# Side-chain edits in a nanobody against a TIGR04540 family protein

The target was a TIGR04540 family protein from Bacillales.

Target sequence: MQVKMFYRTQREVGIIINQIVDAYWDEEICEKGLINQITRLYTNNKDRIYKGNEFTTVLKQQCGKRRLEVVERIINMQQTKQSIHK

Starting nanobody, numbered sequentially along the chain: QVQLVESGGGLVQPGGSLRLSCAASGSISRVSLFGWYRQAPGKQRELVAHIFGRDYTEYADSVKGRFTISRDNAKNTVYLQMNSLKPEDTAVYYCNEAKGGFGGSFGGNAGGYGSWGQGTQVTVSS

The predicted pose of the binder on its target:
Amino acid sequence: MQVKMFYRTQREVGIIINQIVDAYWDEEICEKGLINQITRLYTNNKDRIYKGNEFTTVLKQQCGKRRLEVVERIINMQQTKQSIHK
Amino acid sequence: QVQLVESGGGLVQPGGSLRLSCAASGSISRVSLFGWYRQAPGKQRELVAHIFGRDYTEYADSVKGRFTISRDNAKNTVYLQMNSLKPEDTAVYYCNEAKGGFGGSFGGNAGGYGSWGQGTQVTVSS
């Protein structure tokens, strides 16, 4: 599955999150693929994913708790990795 | 909620090896993020290694090539194999499973660490 670098709307990003996470749950992509695609999506679309400290309301409604927990763990992992390099 | 128990720490000479174990009670999700952390006296707790899912791993630069994190899903256990130990590795080692909830979006803690074990002491000394 090809993930674009930038999306116009929060709904578009939510659809892509669902596709990536569902592909991982269906074993169509591996952990590395999941992490790489979510990280790329987050890095380039931060404002469509988070507002302040929370996921946007659109993402909460569209993706649901289980998928967004996966996304948060990946983002958390990347942020924790950066703190150990300081 | 998962409870974590670390074991395998001890006193070892420089250049020696230890294998730490982190036994989890309850089910481990396929999307679990586990980490080994360490804290020396007077220092902040620092990340040593992560394992996400089955086999995606990342390491702190200070331990790359010497430490290996792994998991055994049948035993609900995460391991840290520590080789070529140095006095600088002396610390209490903690196992952690990260929860979701960056900033509290779905009820996770703001710290992002979830469940912690009680720690196991590793001392590397002549």

All structures and binding effects described here were computed, and experiments would be needed to confirm them.

## G53S and G101V

The first mutant, G53S in CDR2 with G101V in CDR3, was expected to help greatly. Gly53 had only grazed target Tyr24 and Glu31, whereas Ser53 made a backbone hydrogen bond to Glu31. Val101 gave up the glycine's backbone bond to target Glu72, and binder Arg54 lost its salt bridge with Glu31. These exchanges hardly explained so large a gain, although replacing flexible glycines may have steadied the loops. Both edits entered the baseline.

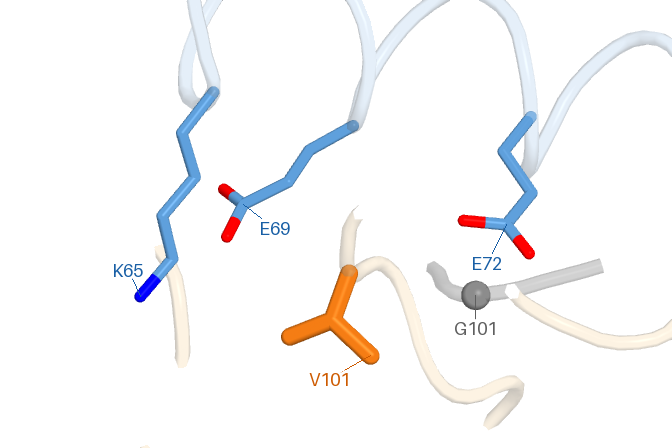
G101V beside target Lys65, Glu69 and Glu72, with the old side chain gray, the new one orange and target residues blue. The close-ups each come from a single predicted structure, whose polar contacts are dashed; only those that persist from model to model count as bonds in the text.

## K99R and F102I

Together, K99R and F102I in CDR3 were predicted to make no appreciable difference. Lys99 had lightly touched target Arg73, and Arg99 brought a positive charge close to it. Residue 102 traded packing against target Phe55 for packing against Tyr50, so it still had an aromatic partner. The baseline was kept.

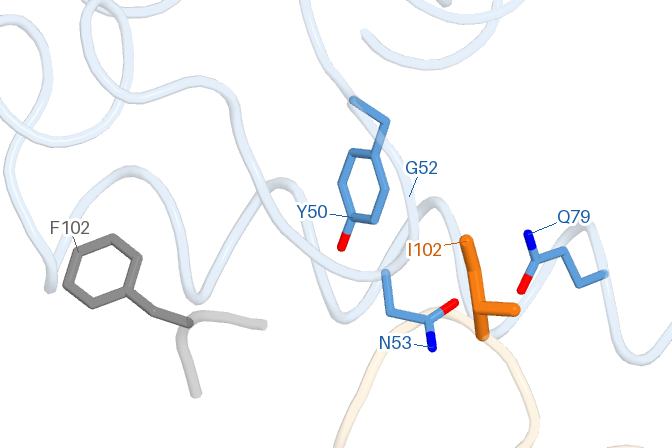
F102I near target Tyr50, Asn53 and Gln79, with the old binder overlaid on the new pose.

## H50T and F52H

The CDR2 pair H50T and F52H was predicted to be very harmful. His50 had rested on target Met77 and Thr80, and Phe52 on target Glu31, Ile35, Arg73 and Ile74. The mutant could not be placed reliably on the target. A shorter residue at 50 and a more polar ring at 52 may have covered this partly hydrophobic helical surface poorly.

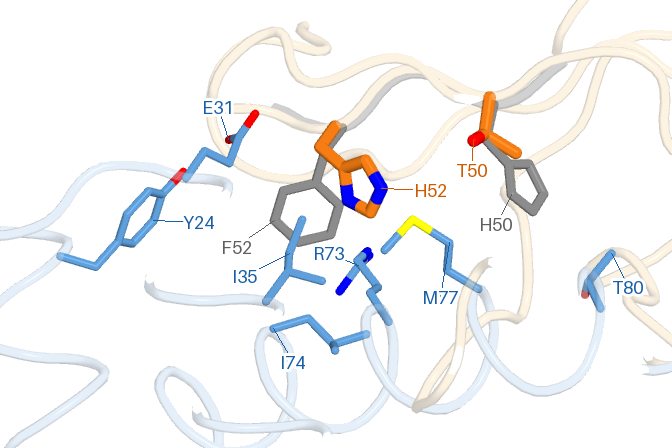
H50T and F52H overlaid on the earlier pose, near target Ile35, Ile74, Met77 and Thr80.

## A98Y and F102I

Combining A98Y with F102I in CDR3 was expected to help. Ala98 had scarcely reached the target, but the larger Tyr98 lay against its Asn76 and Thr80. In a shifted pose, residue 102 left target Phe55 for Tyr50 and Gln79, and the backbones of binder Val101 and Ile102 bonded to Asn76. Since F102I had brought no gain alongside K99R, the tyrosine seemed the likelier contributor, though it was never tested alone. The baseline now carried G53S, A98Y, G101V and F102I.

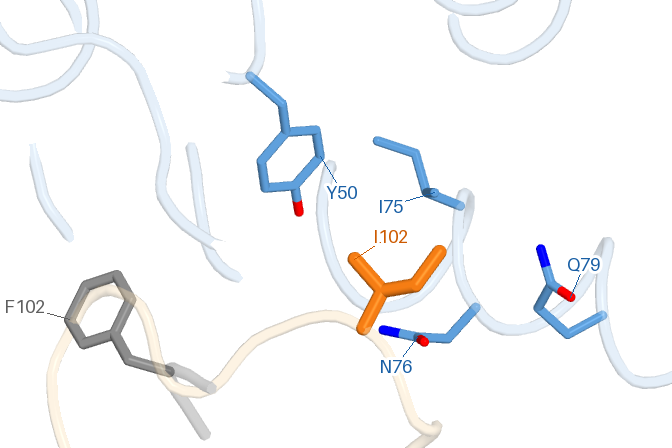
F102I near target Tyr50, Asn76 and Gln79, with the old binder overlaid on the new pose.

## L33A and S105G

L33A in CDR1 with S105G in CDR3 was expected to hurt badly. In the baseline, Leu33 touched target Met77, while Ser105 lay against target Phe55 and hydrogen-bonded to its backbone. No dependable pose emerged for the mutant. Both edits trimmed side chains, which could have weakened separate parts of the interface at once.

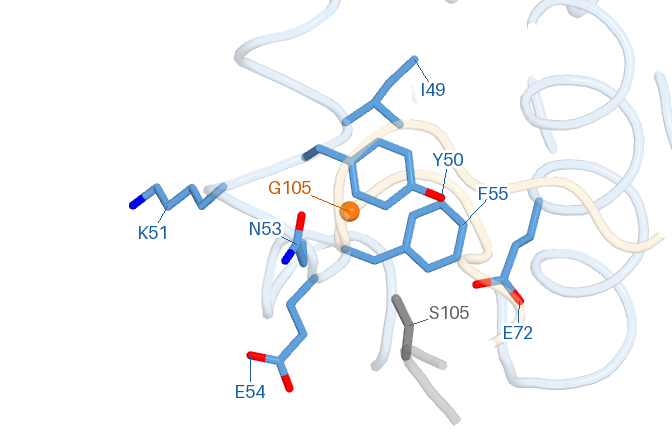
S105G overlaid on the earlier pose, near target Asn53, Glu54 and Phe55.

## K99H and F106L

The mutant carrying K99H and F106L in CDR3 was predicted to be strongly harmful. Lys99 had made only glancing contact, but Phe106 had nestled against target Lys60, Lys65 and Leu68. Leucine offers less surface than a phenyl ring to the aliphatic stems of lysines. That was only a possible cause, because the mutant's placement was uncertain.

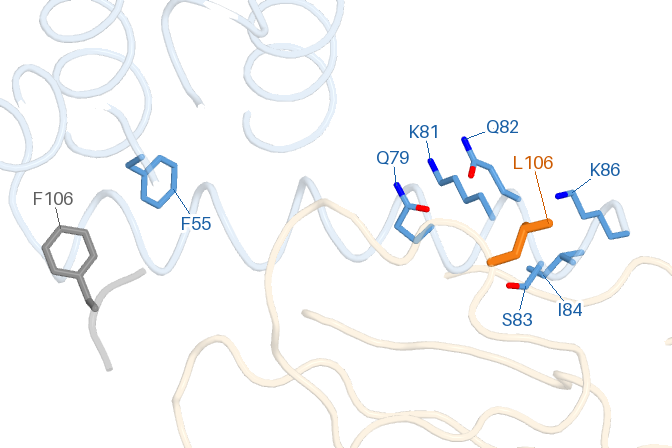
F106L overlaid on the earlier pose, with target residues including Phe55, Gln79 and Ile84.

## R30E, K99I and G103H

R30E in CDR1, joined by K99I and G103H in CDR3, was expected to hurt. Glu30 turned a like-charge encounter with target Arg66 into a salt bridge, and Ile99 remained as peripheral as the lysine. His103 reached much further than glycine, hydrogen-bonding to target Tyr42, leaning on Tyr50 and making a backbone bond to Asn76. Binder Ser29 lost its hydrogen bond to target Glu69, but the mostly favorable-looking contacts did not explain the result.

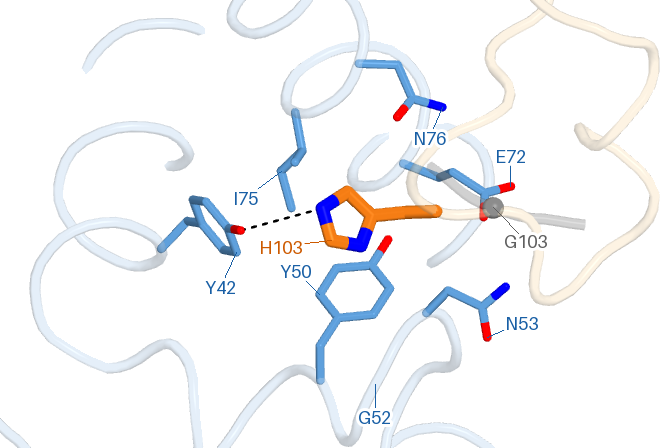
G103H among target Tyr42, Tyr50, Asn53 and Asn76.

## V31N and Y56W

Pairing V31N in CDR1 with Y56W in CDR2 was predicted to be very harmful. Val31 had sat against target Glu69, Val70 and Arg73, and Tyr56 had spanned target Glu31, Lys32, Ile35 and Met77. The mutant had no trustworthy pose. Asparagine may have been too polar for its site, or tryptophan too bulky.

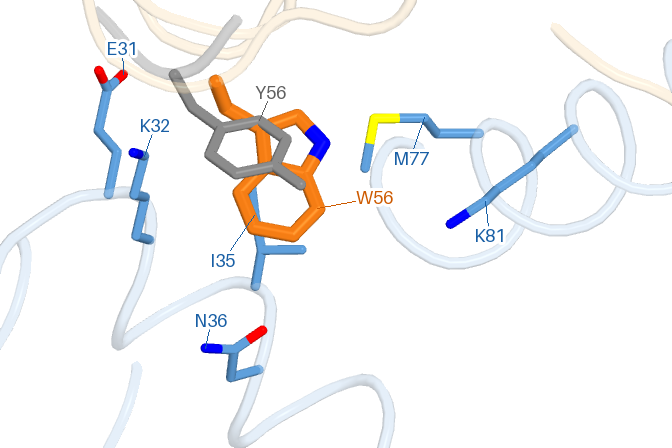
Y56W beside target Glu31, Lys32, Ile35 and Met77.

## H50Y and F52V

H50Y and F52V were expected to hurt severely. Binder His50 had contacted target Met77, while Phe52 bridged the helices bearing target Ile35 and Ile74. The new contacts could not be established with confidence. A larger ring at 50 apparently could not make up for a small branched residue at 52, and may itself have crowded the site.

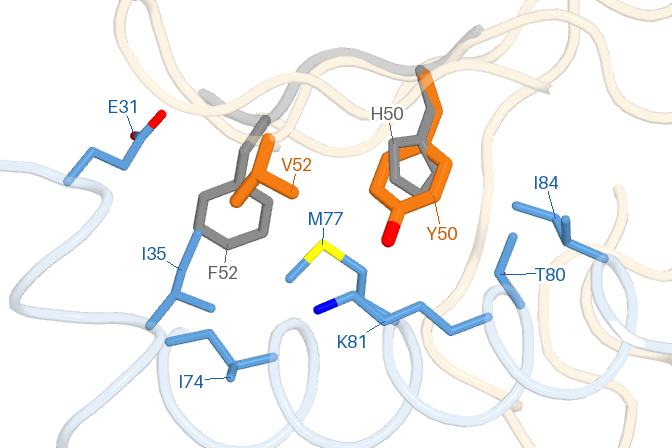
H50Y and F52V overlaid on the earlier pose, near target Ile35, Ile74, Met77 and Thr80.

## L33K and S105A

The combination of L33K and S105A was predicted to be highly harmful, and it yielded no reliable pose. Lysine put a charge where leucine had met the nonpolar side chain of target Met77. Alanine lacked the hydroxyl with which serine had bonded to the backbone of target Phe55. Either change could have been costly.

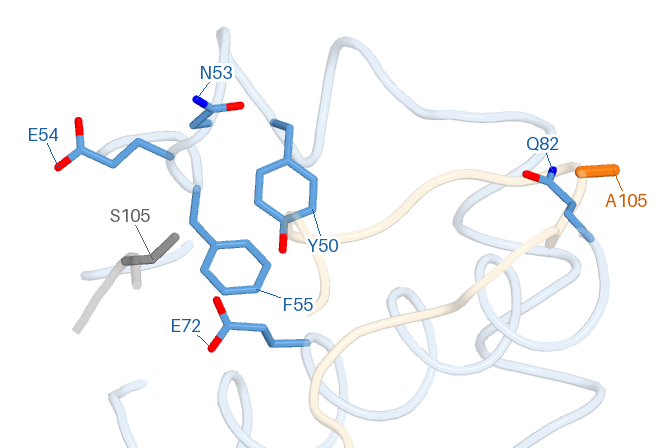
S105A overlaid on the earlier pose, near target Asn53, Glu54 and Phe55.

## Y98G, K99R and I102V

Making Y98G, K99R and I102V together in CDR3 was expected to hurt greatly. Gly98 formed a backbone bond to target Asn76 but lost the ring's packing against Asn76 and Thr80. Arg99 set its charge near target Arg73. Val102 stayed on target Tyr50 and added Ile75, while the backbone bonds from binder residues 101 and 102 to Asn76 disappeared. Lost packing and charge repulsion were both plausible causes.

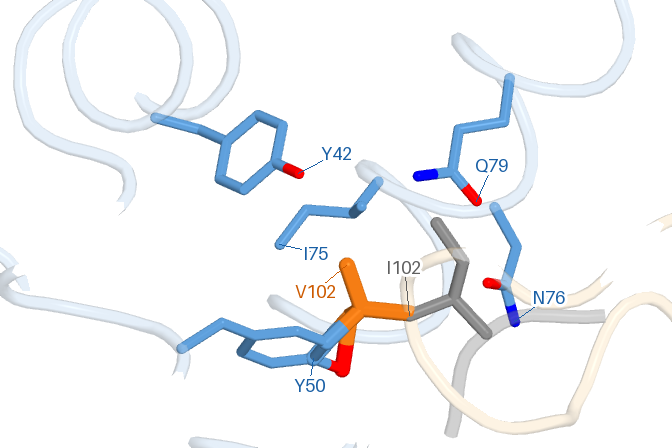
I102V beside target Tyr50, Ile75, Asn76 and Gln79.

## L33Q and S105G

L33Q with S105G was predicted to be very harmful, leaving the binding geometry unresolved. Glutamine is neutral, but still a polar substitute for the leucine that had met target Met77, and glycine has no side chain to offer target Phe55. Because binder positions 33 and 105 always changed together, their contributions could not be separated.

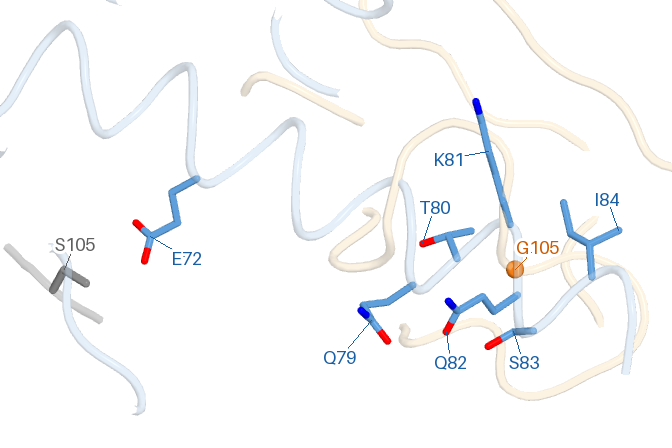
S105G overlaid on the earlier pose, with target residues including Glu72, Gln79 and Thr80.

## Y98P, I102F and A110S

The CDR3 edits Y98P, I102F and A110S were expected to hurt considerably. Pro98 only skimmed target Arg73 and Thr80, and Phe102 moved from target Tyr50 and Gln79 to Phe55, Lys65, Leu68 and Glu72. Residue 110 had no lasting contact in either form. As the pose shifted, binder Val31 came away from target Glu69 and Val70. Proline may have distorted the base of the loop as well as removing the tyrosine's packing.

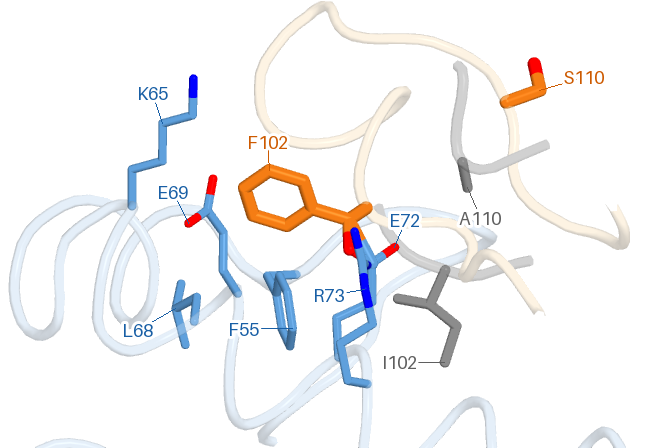
I102F and A110S with target Phe55, Lys65, Leu68 and Glu72, the old binder overlaid on the new pose.

## R30G and S53E

R30G in CDR1 with S53E in CDR2 was predicted to be strongly harmful. Gly30 removed the positive charge near target Arg66 but made almost no contact itself. Glu53 kept the backbone bond to target Glu31, although another carboxylate in that neighborhood may have been unwelcome. The pose moved, and binder Ser29 and Val31 both lost their hold on target Glu69.

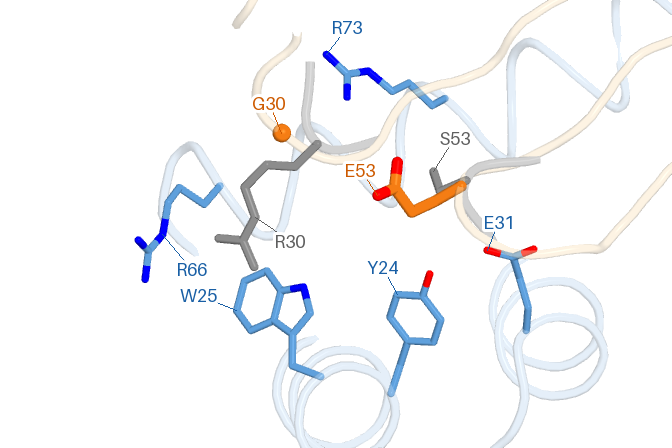
R30G and S53E with target Tyr24, Glu31, Arg66 and Arg73.

## R30Y and F52L

Introducing R30Y and F52L was expected to hurt badly. Tyr30 relieved the like-charge pairing with target Arg66 but only brushed the surface. Leu52 retained the phenylalanine's contacts with target Glu31 and Ile35 while losing Arg73 and Ile74. As with histidine and valine there, the result suggested that position 52 needed both reach and hydrophobicity.

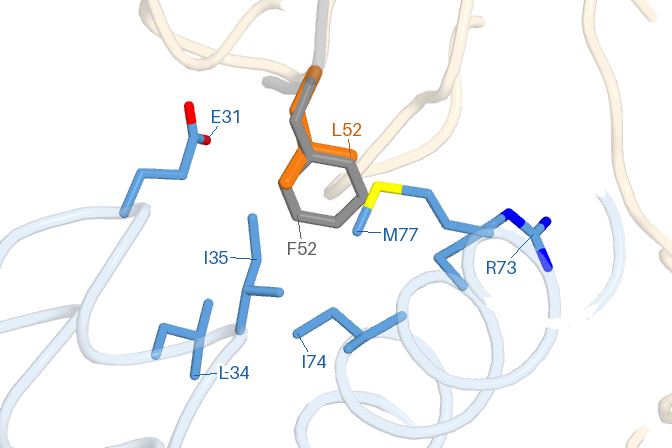
F52L among target Glu31, Ile35, Arg73 and Ile74.

## G100K, G104K and F106Y

Together, G100K, G104K and F106Y in CDR3 were predicted to be very harmful. Lys100 lay against target Glu72, but Lys104 lost the glycine's backbone bond to that residue and found no stable partner. In the altered pose, Tyr106 kept target Lys65 and lost Lys60 and Leu68. The loop may have needed its flexible glycines, or tolerated extra positive charge poorly near the target's lysines.

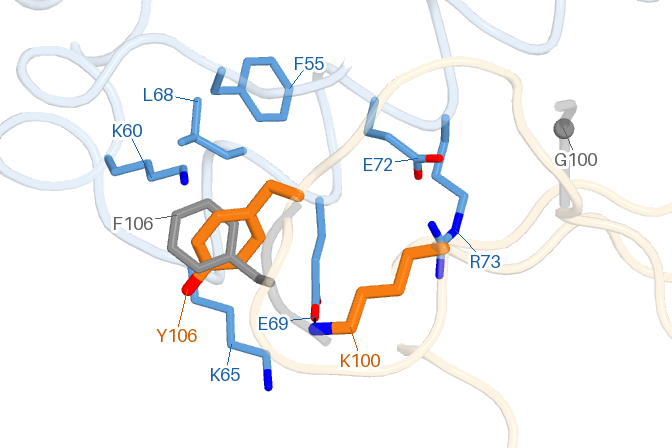
G100K and F106Y with target Lys60, Lys65, Leu68 and Glu72.

## S53G, D55S and I102F

S53G and D55S in CDR2, with I102F in CDR3, were predicted to be helpful. Asp55 had held a negative charge near target Glu31, whereas Ser55 kept the backbone bond to it and added a side-chain hydrogen bond. Gly53 lost its own backbone bond to Glu31. The pose shifted, bringing Phe102 onto target Gly64 and Lys65, and binder Arg30 onto target Tyr24. Exchanging repulsion for a hydrogen bond was a plausible source of the gain, though no mutant isolated it. All three edits entered the baseline.

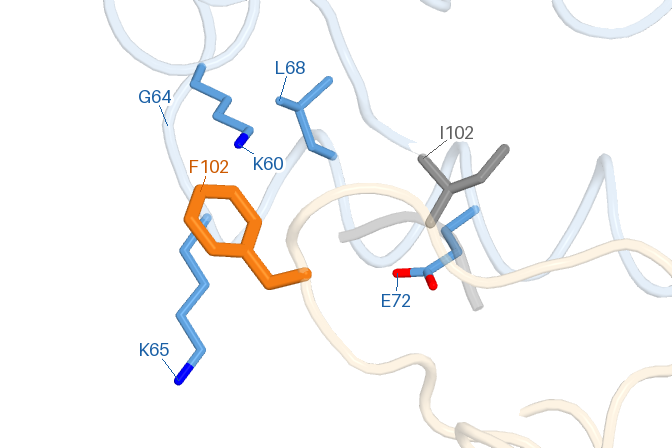
I102F near target Gly64, Lys65 and Leu68, with the old binder overlaid on the new pose.

## S55D, Y98A and V101L

The mutant with S55D, Y98A and V101L was expected to hurt greatly. Asp55 restored the like charge beside target Glu31. Ala98 lost the tyrosine's hydrogen bond to target Glu72 and its packing across Glu72, Arg73 and Asn76. In a shifted pose, Leu101 gained contact with target Ile75, Asn76 and Gln79 but lacked valine's backbone bond to Glu72. The added packing apparently did not offset these losses, and the baseline stood.

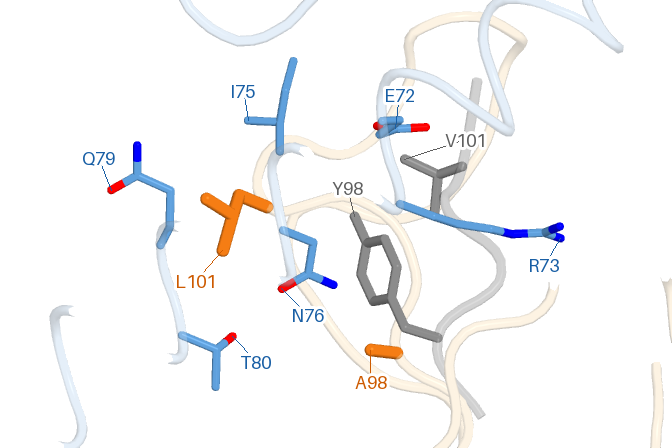
Y98A and V101L beside target Glu72, Arg73, Ile75, Asn76 and Gln79.

## D55S, A98Y and G101V in combination

The best design overall differed from the start by D55S, A98Y and G101V, since positions 53 and 102 had returned to their original residues. Together these edits were expected to help binding greatly, and the interface was modelled with confidence.

Final sequence: QVQLVESGGGLVQPGGSLRLSCAASGSISRVSLFGWYRQAPGKQRELVAHIFGRSYTEYADSVKGRFTISRDNAKNTVYLQMNSLKPEDTAVYYCNEYKGVFGGSFGGNAGGYGSWGQGTQVTVSS

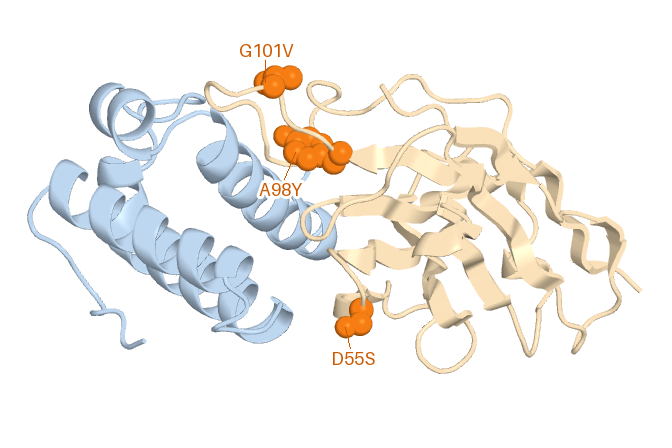
The whole complex, with the target pale blue, the binder pale orange and side chains that differ from the start as orange spheres.

## What the predictions favored

The predictions favored nonpolar cover for the helical surface around target Ile35, Ile74 and Met77. Binder Leu33, His50, Phe52 and Tyr56 supplied it, with Val31 nearby on target Tyr24 and Val70. Every mutant that altered one of these binder residues was expected to hurt greatly, although none was a single edit. Beside target Glu31, a small neutral hydrogen-bond donor at binder position 55 appeared preferable to an acid.

In CDR3, the favored design set Tyr98 across target Glu72, Arg73 and Asn76, and had valine at 101. It retained the glycines at 100, 103 and 104, along with Ser105 and Phe106, whose ring finally lay against target Tyr42, Tyr50, Ile75 and Gln79. Binder position 102 accepted phenylalanine or isoleucine depending on context, and its changing partners suggested caution about any one arrangement of this loop.

The predictions disfavored combinations that removed the binder's ring at 52 or 98, made position 33 smaller or polar, placed acids near target Glu31, or swapped CDR3 glycines for lysines. New salt bridges or hydrogen bonds did not by themselves guarantee better predicted binding.